# Designing a minibinder for a LAGLIDADG protein

The target is a homing endonuclease LAGLIDADG domain-containing protein from Bacillales.

Target sequence: MPRNPGVTDEMIIEMYKAGMPYKEMEPIVGLSNRAIRDVMYKHGVDIRKPPRKHKVNEDFFKIWTHEMAWVLGLFVTDGHVNKKLQNISFAQKDERILRLIAKYMEADYVLASTGPTRSTPILLINSKEIKKDLEKLGIFPNKSLTVPFPDVPEEFLPSFVRGGN

Starting binder: SALELFGEAVGRQFAAMKEPLDERMRLLERIHREQMEEGEEMKAGAESPEEREELEILMRANEVIAKGLERKHREAVEAARRASQ

Folding the sequences together gives this model.
């Protein structure tokens, strides 16, 4: 089975070592569980030890802060809520933006770099609570674009547009 | 004629749906412009390479957000047009 364009063995190994579960990796890399494990076997990565659970501030979207509003602005424009899995993702060509998002969210997730071919980097956050909170803000999977913007309190509109004080 | 009256009612409904979208977009554009100006001033006054780099990242992100919000606005206006027809 061919993997998704731009996905390298190194990226797959980085996702695994950061503790991303196989179910989450499969759609991102375009490989089955077995094919993903075969990449690790090929490179001598020990997969007998279960990956650690990723950390993230699960309450990040519950309280309006300037950081939250900024991250929300980026998510509304370039984010994705997975329909079936309990995850969300940010895609951004500039990895520094993704690292700042992760810093604000207190997330230790590894960026999924799809290779040297100018593929768009992805920050994937696995959290049922965050997905639920984004849905409460009106952000749903697929093409639910009936509301063009979330209801951002006026105090936080500047941060929603730019991020920062 | 009935057709003309129906067409005029459709046009009024679209305009009513579009106006609040346009008002919000104008507000967001003004905020973005002001923030880019403030960001340039803060970057010019940055006291360390780390502070300057963070400001560059935030300003680049603001450009991404502004373009994305323009895209979302166009999509919302088109959806309003279809719903009014």
């Amino acid at each position: 089975m061919p993997r998704n364009p731009g996905v390298t063995d190194e990226m797959i190994i980085e996702m695994y070592k950061a503790g991303m579960p196989y179910k989450e990796m499969e759609p991102i890399v375009g490989l089955s569980n077995r094919a993903i494990r075969d990449v690790m076997y090929k490179h001598g990565v020990d997969i007998r030890k279960p990956p650690r659970k990723h950390k993230v501030n699960e309450d990040f979207f519950k309280i309006w802060t300037h950081e939250m509003a900024w991250v929300l602005g980026l998510f509304v424009t370039d984010g994705h809520v997975n329909k079936k899995l309990q995850n969300i993702s940010f895609a951004q060509k500039d990895e520094r933006i993704l690292r700042l998002i992760a810093k604000y969210m207190e997330a230790d997730y590894v960026l999924a770099s799809t290779g040297p071919t100018r593929s768009t980097p992805i920050l994937l956050i696995n959290s049922k609570e965050i997905k639920k909170d984004l849905e409460k803000l009106g952000i749903f999977p697929n093409k639910s674009l009936t509301v063009p913007f979330p209801d951002v309190p006026e105090e936080f509109l500047p941060s929603f547009v730019r991020g920062g004080n | 004629s009935a057709l003309e009256l129906f067409g005029e009612a459709v046009g009024r409904q679209f305009a009513a749906m579009k106006e609040p979208l346009d008002e919000r977009m104008r507000l967001l554009e003004r905020i973005h412009r002001e923030q880019m100006e403030e960001g340039e001033e803060m970057k010019a006054g940055a006291e360390s390479p780390e502070e300057r780099e963070e400001l560059e990242i935030l300003m680049r992100a603001n450009e991404v957000i502004a373009k994305g919000l323009e895209r979302k606005h166009r999509e919302a206006v088109e959806a309003a047009r279809r719903a009014s027809q």

All structures and binding outcomes here are computed predictions rather than measurements.

## Step 1: L58F

Does the L58F variant show enhanced affinity over the starting design?

Result: No, predicted affinity is comparable. Leucine in the binder's third helix becomes a larger, aromatic phenylalanine. Neither version has a reliable placement on the target, so there are no contacts to compare. The starting binder remains the working design.

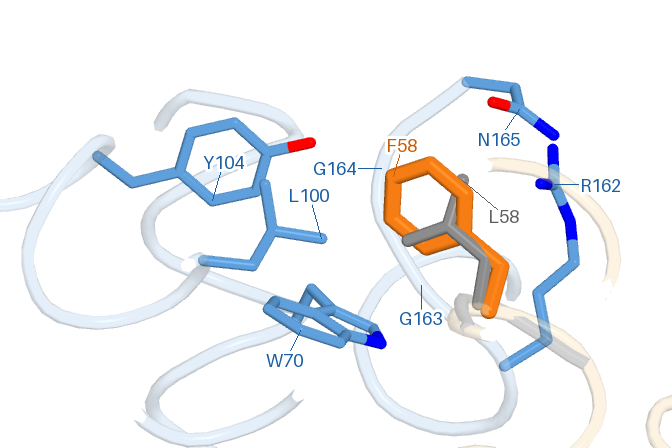
L58F, with the old side chain in gray, the new one in orange, and target residues including W70, L100 and Y104 in blue. In every panel, a dashed line is a polar contact in that particular model; the text follows the consensus of the predictions, so the two can differ.

## Step 2: G7S

Would the binder bind better or worse after G7S?

Result: Neither, binding is expected to be similar. Serine adds a small hydroxyl-bearing side chain to the first helix, but how the binder sits stays unresolved. The change is not kept.

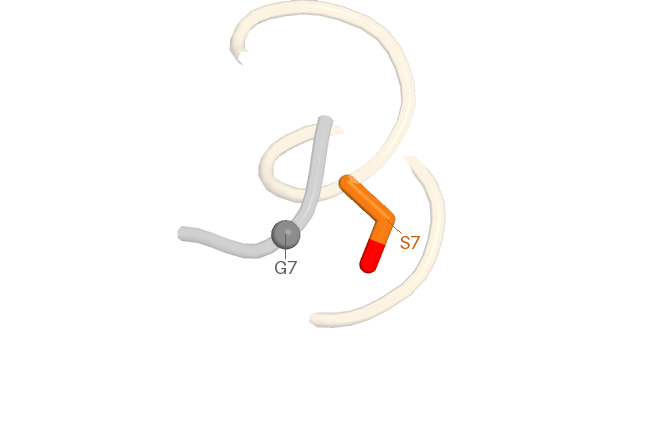
G7S, with no target residue near enough to show.

## Step 3: I31V and I57V

What's the verdict on I31V with I57V?

Result: Neutral, with modelled binding unchanged. Each change trims a carbon from a hydrophobic side chain, in the second and third helices respectively. No dependable interface emerges, and both isoleucines stay.

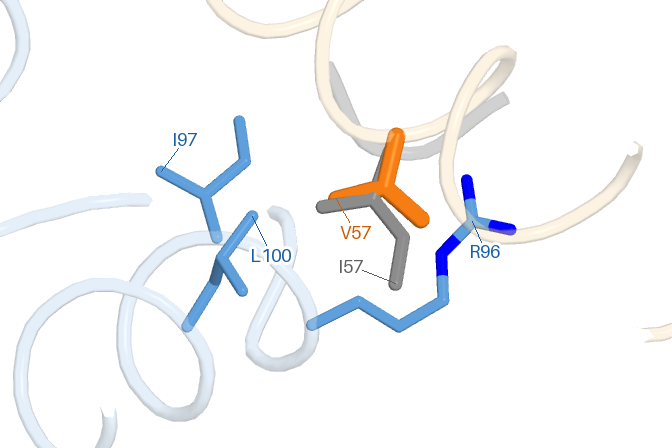
I57V beside target R96, I97 and L100.

## Step 4: R60W

Will the target be bound less tightly after R60W?

Result: Yes, less tightly, according to the prediction. A flexible, positive arginine in the third helix becomes a bulky, uncharged tryptophan. Lost charge or added bulk could be responsible, but neither design has trustworthy contacts to settle it. The binder keeps R60.

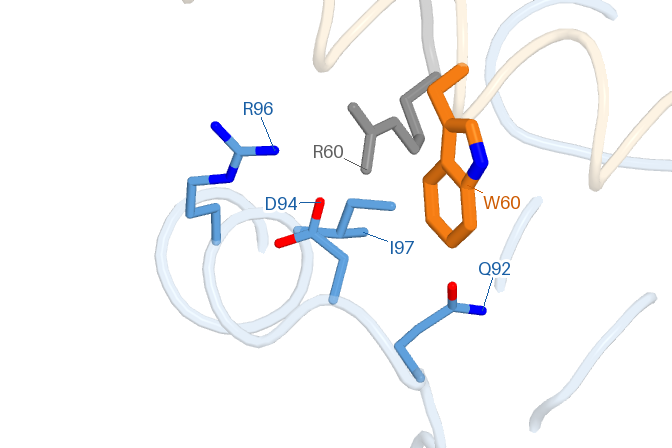
R60W near target Q92, D94, R96 and I97.

## Step 5: A61V

Does A61V enhance affinity over the working design?

Result: No, computed affinity is diminished. Valine is larger than alanine and less suited to a helix, so it may crowd this spot or unsettle the third helix. With the binder's position uncertain before and after, contacts cannot confirm either idea. A61 stays.

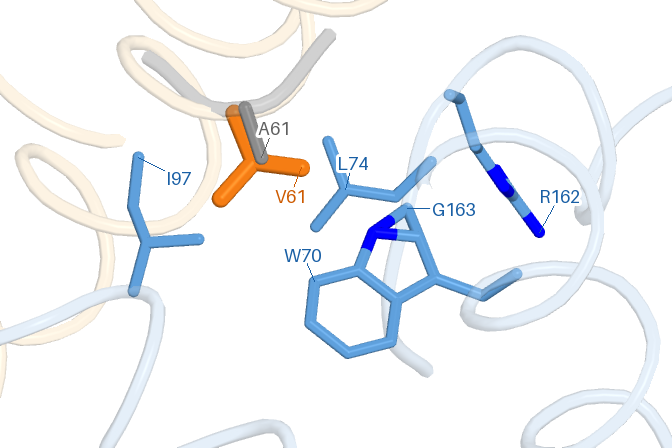
A61V among target residues including W70, L74 and I97.

## Step 6: R71K

Would binding be better or worse after R71K?

Result: Neither, it is predicted to be similar. Lysine preserves the positive charge at this third-helix position, and the binder still lacks a clear placement. The change is set aside.

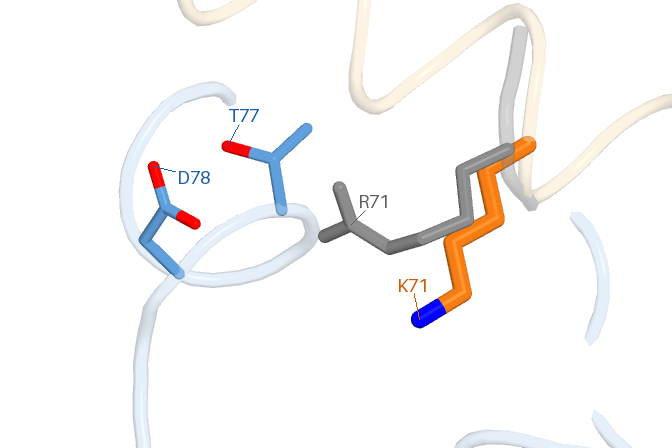
R71K next to target T77 and D78.

## Step 7: Q35Y

What's the verdict on Q35Y?

Result: Neutral. Computed binding is essentially unchanged. Replacing a polar amide with an aromatic ring in the second helix leaves the interface undefined, and the working design keeps its glutamine.

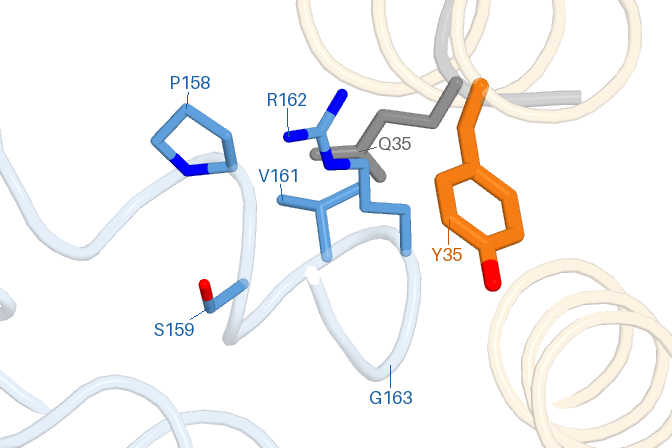
Q35Y with target residues including P158, V161 and R162.

## Step 8: N62A

Will the target be held less tightly after N62A?

Result: No, it is predicted to be held more tightly. The binder, previously hard to place, now takes a defined position, with A62 in its third helix resting against target R162. Alanine is smaller than asparagine, favours helices and has no polar side chain to bury, any of which might help the helix settle. N62A enters the working design.

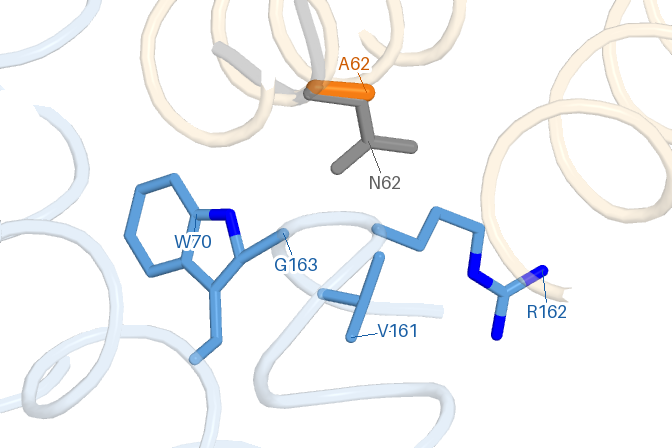
N62A beside target W70, V161, R162 and G163.

## Step 9: L28V and Q35E

Does the variant with L28V and Q35E show enhanced affinity?

Result: No, modelled affinity is comparable. In the second helix, V28 retains leucine's contact with target F149 and also reaches V161. Binder Q35 touches target P158 and hydrogen bonds to R162, whereas E35 loses P158 and forms a salt bridge with R162.

Elsewhere, binder R60 meets target I97, while binder K72 leaves target F149. The gains and losses may cancel, and neither change is kept.

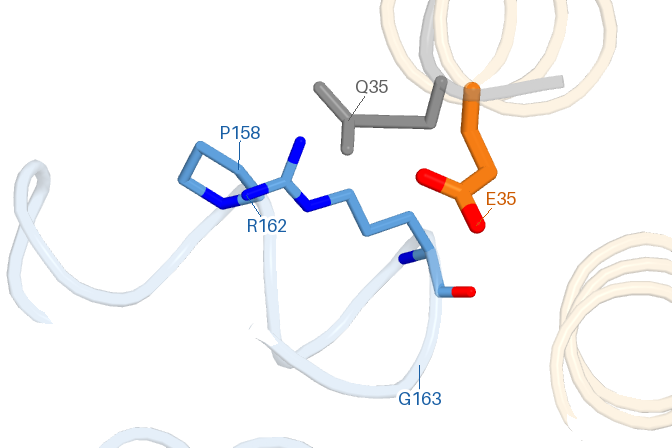
Q35E near target P158, R162 and G163.

## Step 10: L69K and R71K

Would the binder bind better or worse after L69K and R71K?

Result: Far worse, the prediction suggests. In the working design's third helix, L69 lies against target T77 and F149, while binder R71 hydrogen bonds to the backbone of target T77 and forms a salt bridge with D78. With both lysines, the binder can no longer be placed reliably.

A charge beside the nonpolar F149 ring is a plausible cause. However, R71K's neutral outcome in step 6 comes from a design without a defined interface, so it could contribute here too. Both changes are dropped.

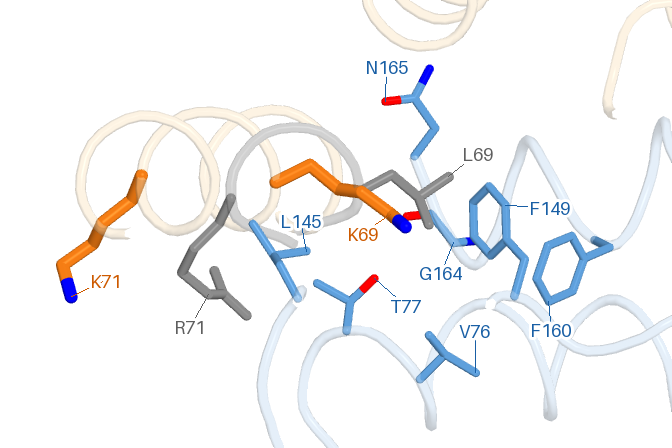
L69K and R71K with target residues including V76, T77, L145 and F149.

## Step 11: I65D

What's the verdict on I65D?

Result: Unfavourable, with weaker predicted binding. I65, in the third helix, nestles against target G73, L74 and V161, and with aspartate the binder loses its defined position. These nonpolar neighbours probably cannot compensate a carboxylate for the water it must shed. I65 is retained.

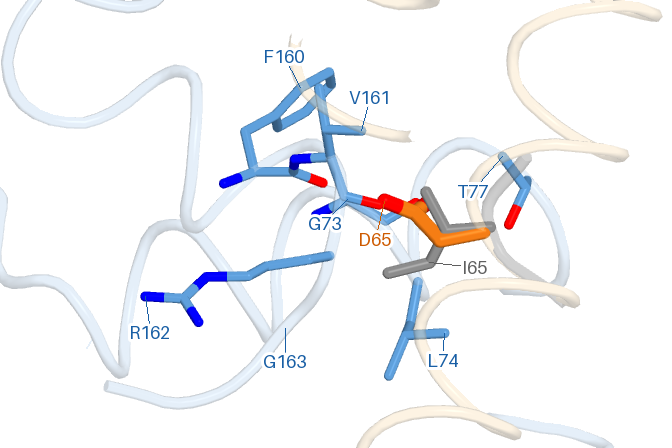
I65D among target residues including G73, L74 and V161.

## Step 12: A79V

Will the target be bound less tightly after A79V?

Result: No, about equally tightly in the prediction. Near the end of the third helix, alanine and valine both only graze target L145, which may be why the extra bulk matters little. A salt bridge appears between binder R60 and target D94 without evident benefit. The change is not adopted.

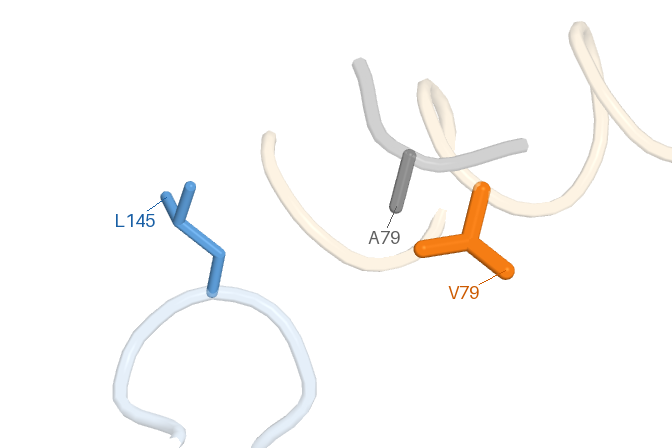
A79V beside target L145.

## Step 13: L58F

Does L58F enhance affinity over a working design that now carries N62A?

Result: Yes, predicted affinity is enhanced. L58 in the third helix contacts target W70, L100 and G164. Phenylalanine keeps these and adds G163, and a salt bridge forms between binder E53 and target R96.

The larger ring may fill this hydrophobic patch more fully. The same change is neutral in step 1, suggesting that it helps only once N62A has seated the helix. L58F is carried forward.

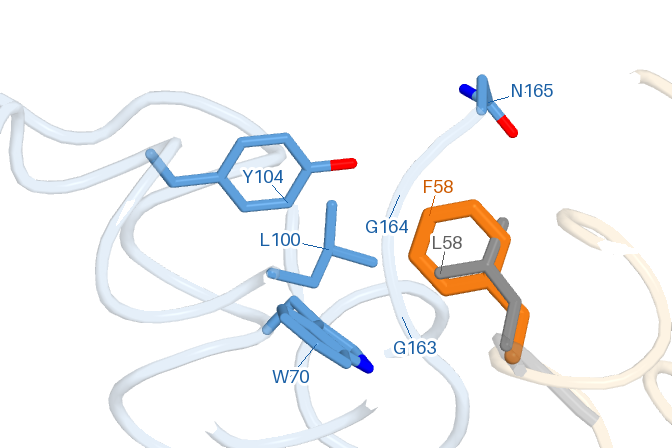
L58F with target residues including W70, L100, G163 and G164.

## Step 14: M25L and Q35T

Would binding be better or worse after M25L and Q35T?

Result: Far better, as modelled. Both changes lie in the second helix. Neither methionine nor leucine at position 25 makes a lasting target contact, and T35 gives up glutamine's hydrogen bond and packing with target R162.

The binder shifts. Its first-helix L3 now meets target H66, E67 and Y104, while in its second helix R24 and L28 leave target F149 and L27 leaves target L157. The benefit may come from this rearrangement, since direct contacts of the new side chains do not explain it. Neither change can be credited alone, and both join the working design.

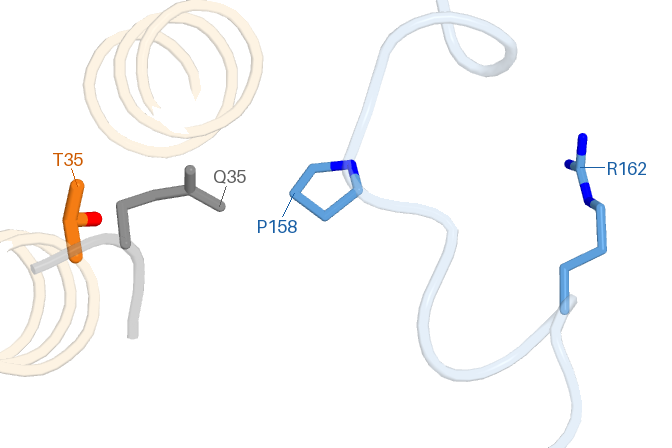
Q35T with target P158 and R162.

## Step 15: G68P

What's the verdict on G68P?

Result: Neutral, with binding expected to stay about the same. Glycine in the third helix only brushes target T77, whereas proline sits against it, and binder V64 gains contact with target L74.

In exchange, binder K18 and R71 lose their hydrogen bonds to the backbones of target F149 and T77, respectively, and binder K72 parts from F149. Proline tends to distort helices, which may offset the added packing. G68 stays.

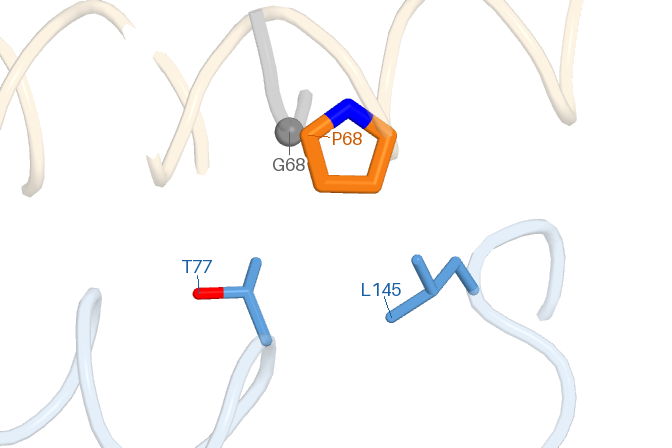
G68P near target T77 and L145.

## The final design

The best design carries M25L, Q35T, L58F and N62A. It has a confidently modelled interface and is predicted to bind far better than the start.

Final sequence: SALELFGEAVGRQFAAMKEPLDERLRLLERIHRETMEEGEEMKAGAESPEEREELEIFMRAAEVIAKGLERKHREAVEAARRASQ

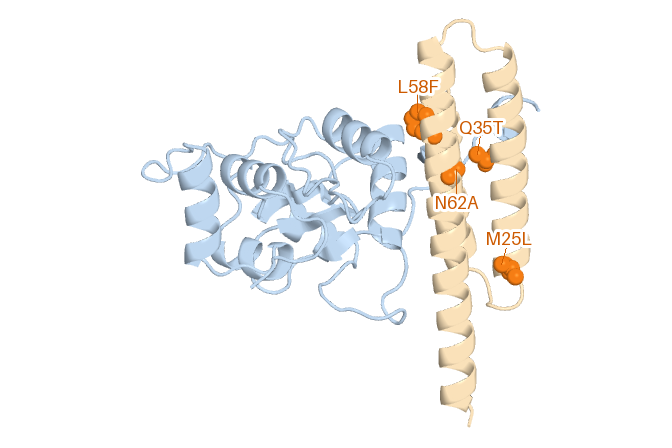
The final complex, with the target in pale blue, the binder in pale orange, and side chains that differ from the start as orange spheres.

## What does this target want from a binder?

The predictions favour a nonpolar face on the binder's third helix: aromatic F58 against target W70, L100 and Y104, small A61 against W70, L74 and I97, aliphatic I65 against G73 and L74, and L69 against T77 and F149. They also favour alanine at binder position 62 and the L25 and T35 pair, although these may act indirectly in the final complex.

The first helix also carries the interface, with L3 against target H66, E67 and Y104, and F14 in a hydrophobic patch that includes target W64, L72, V76 and F149. Binder K18, E53 and R60 form salt bridges with target D151, R96 and D94, respectively. Of these binder positions, only 60 is probed by a change.

The predictions argue against tryptophan at binder position 60, valine at 61, aspartate at 65 and paired lysines at 69 and 71. Overall, they favour keeping the central face uncharged and snugly fitted, with complementary charges around it.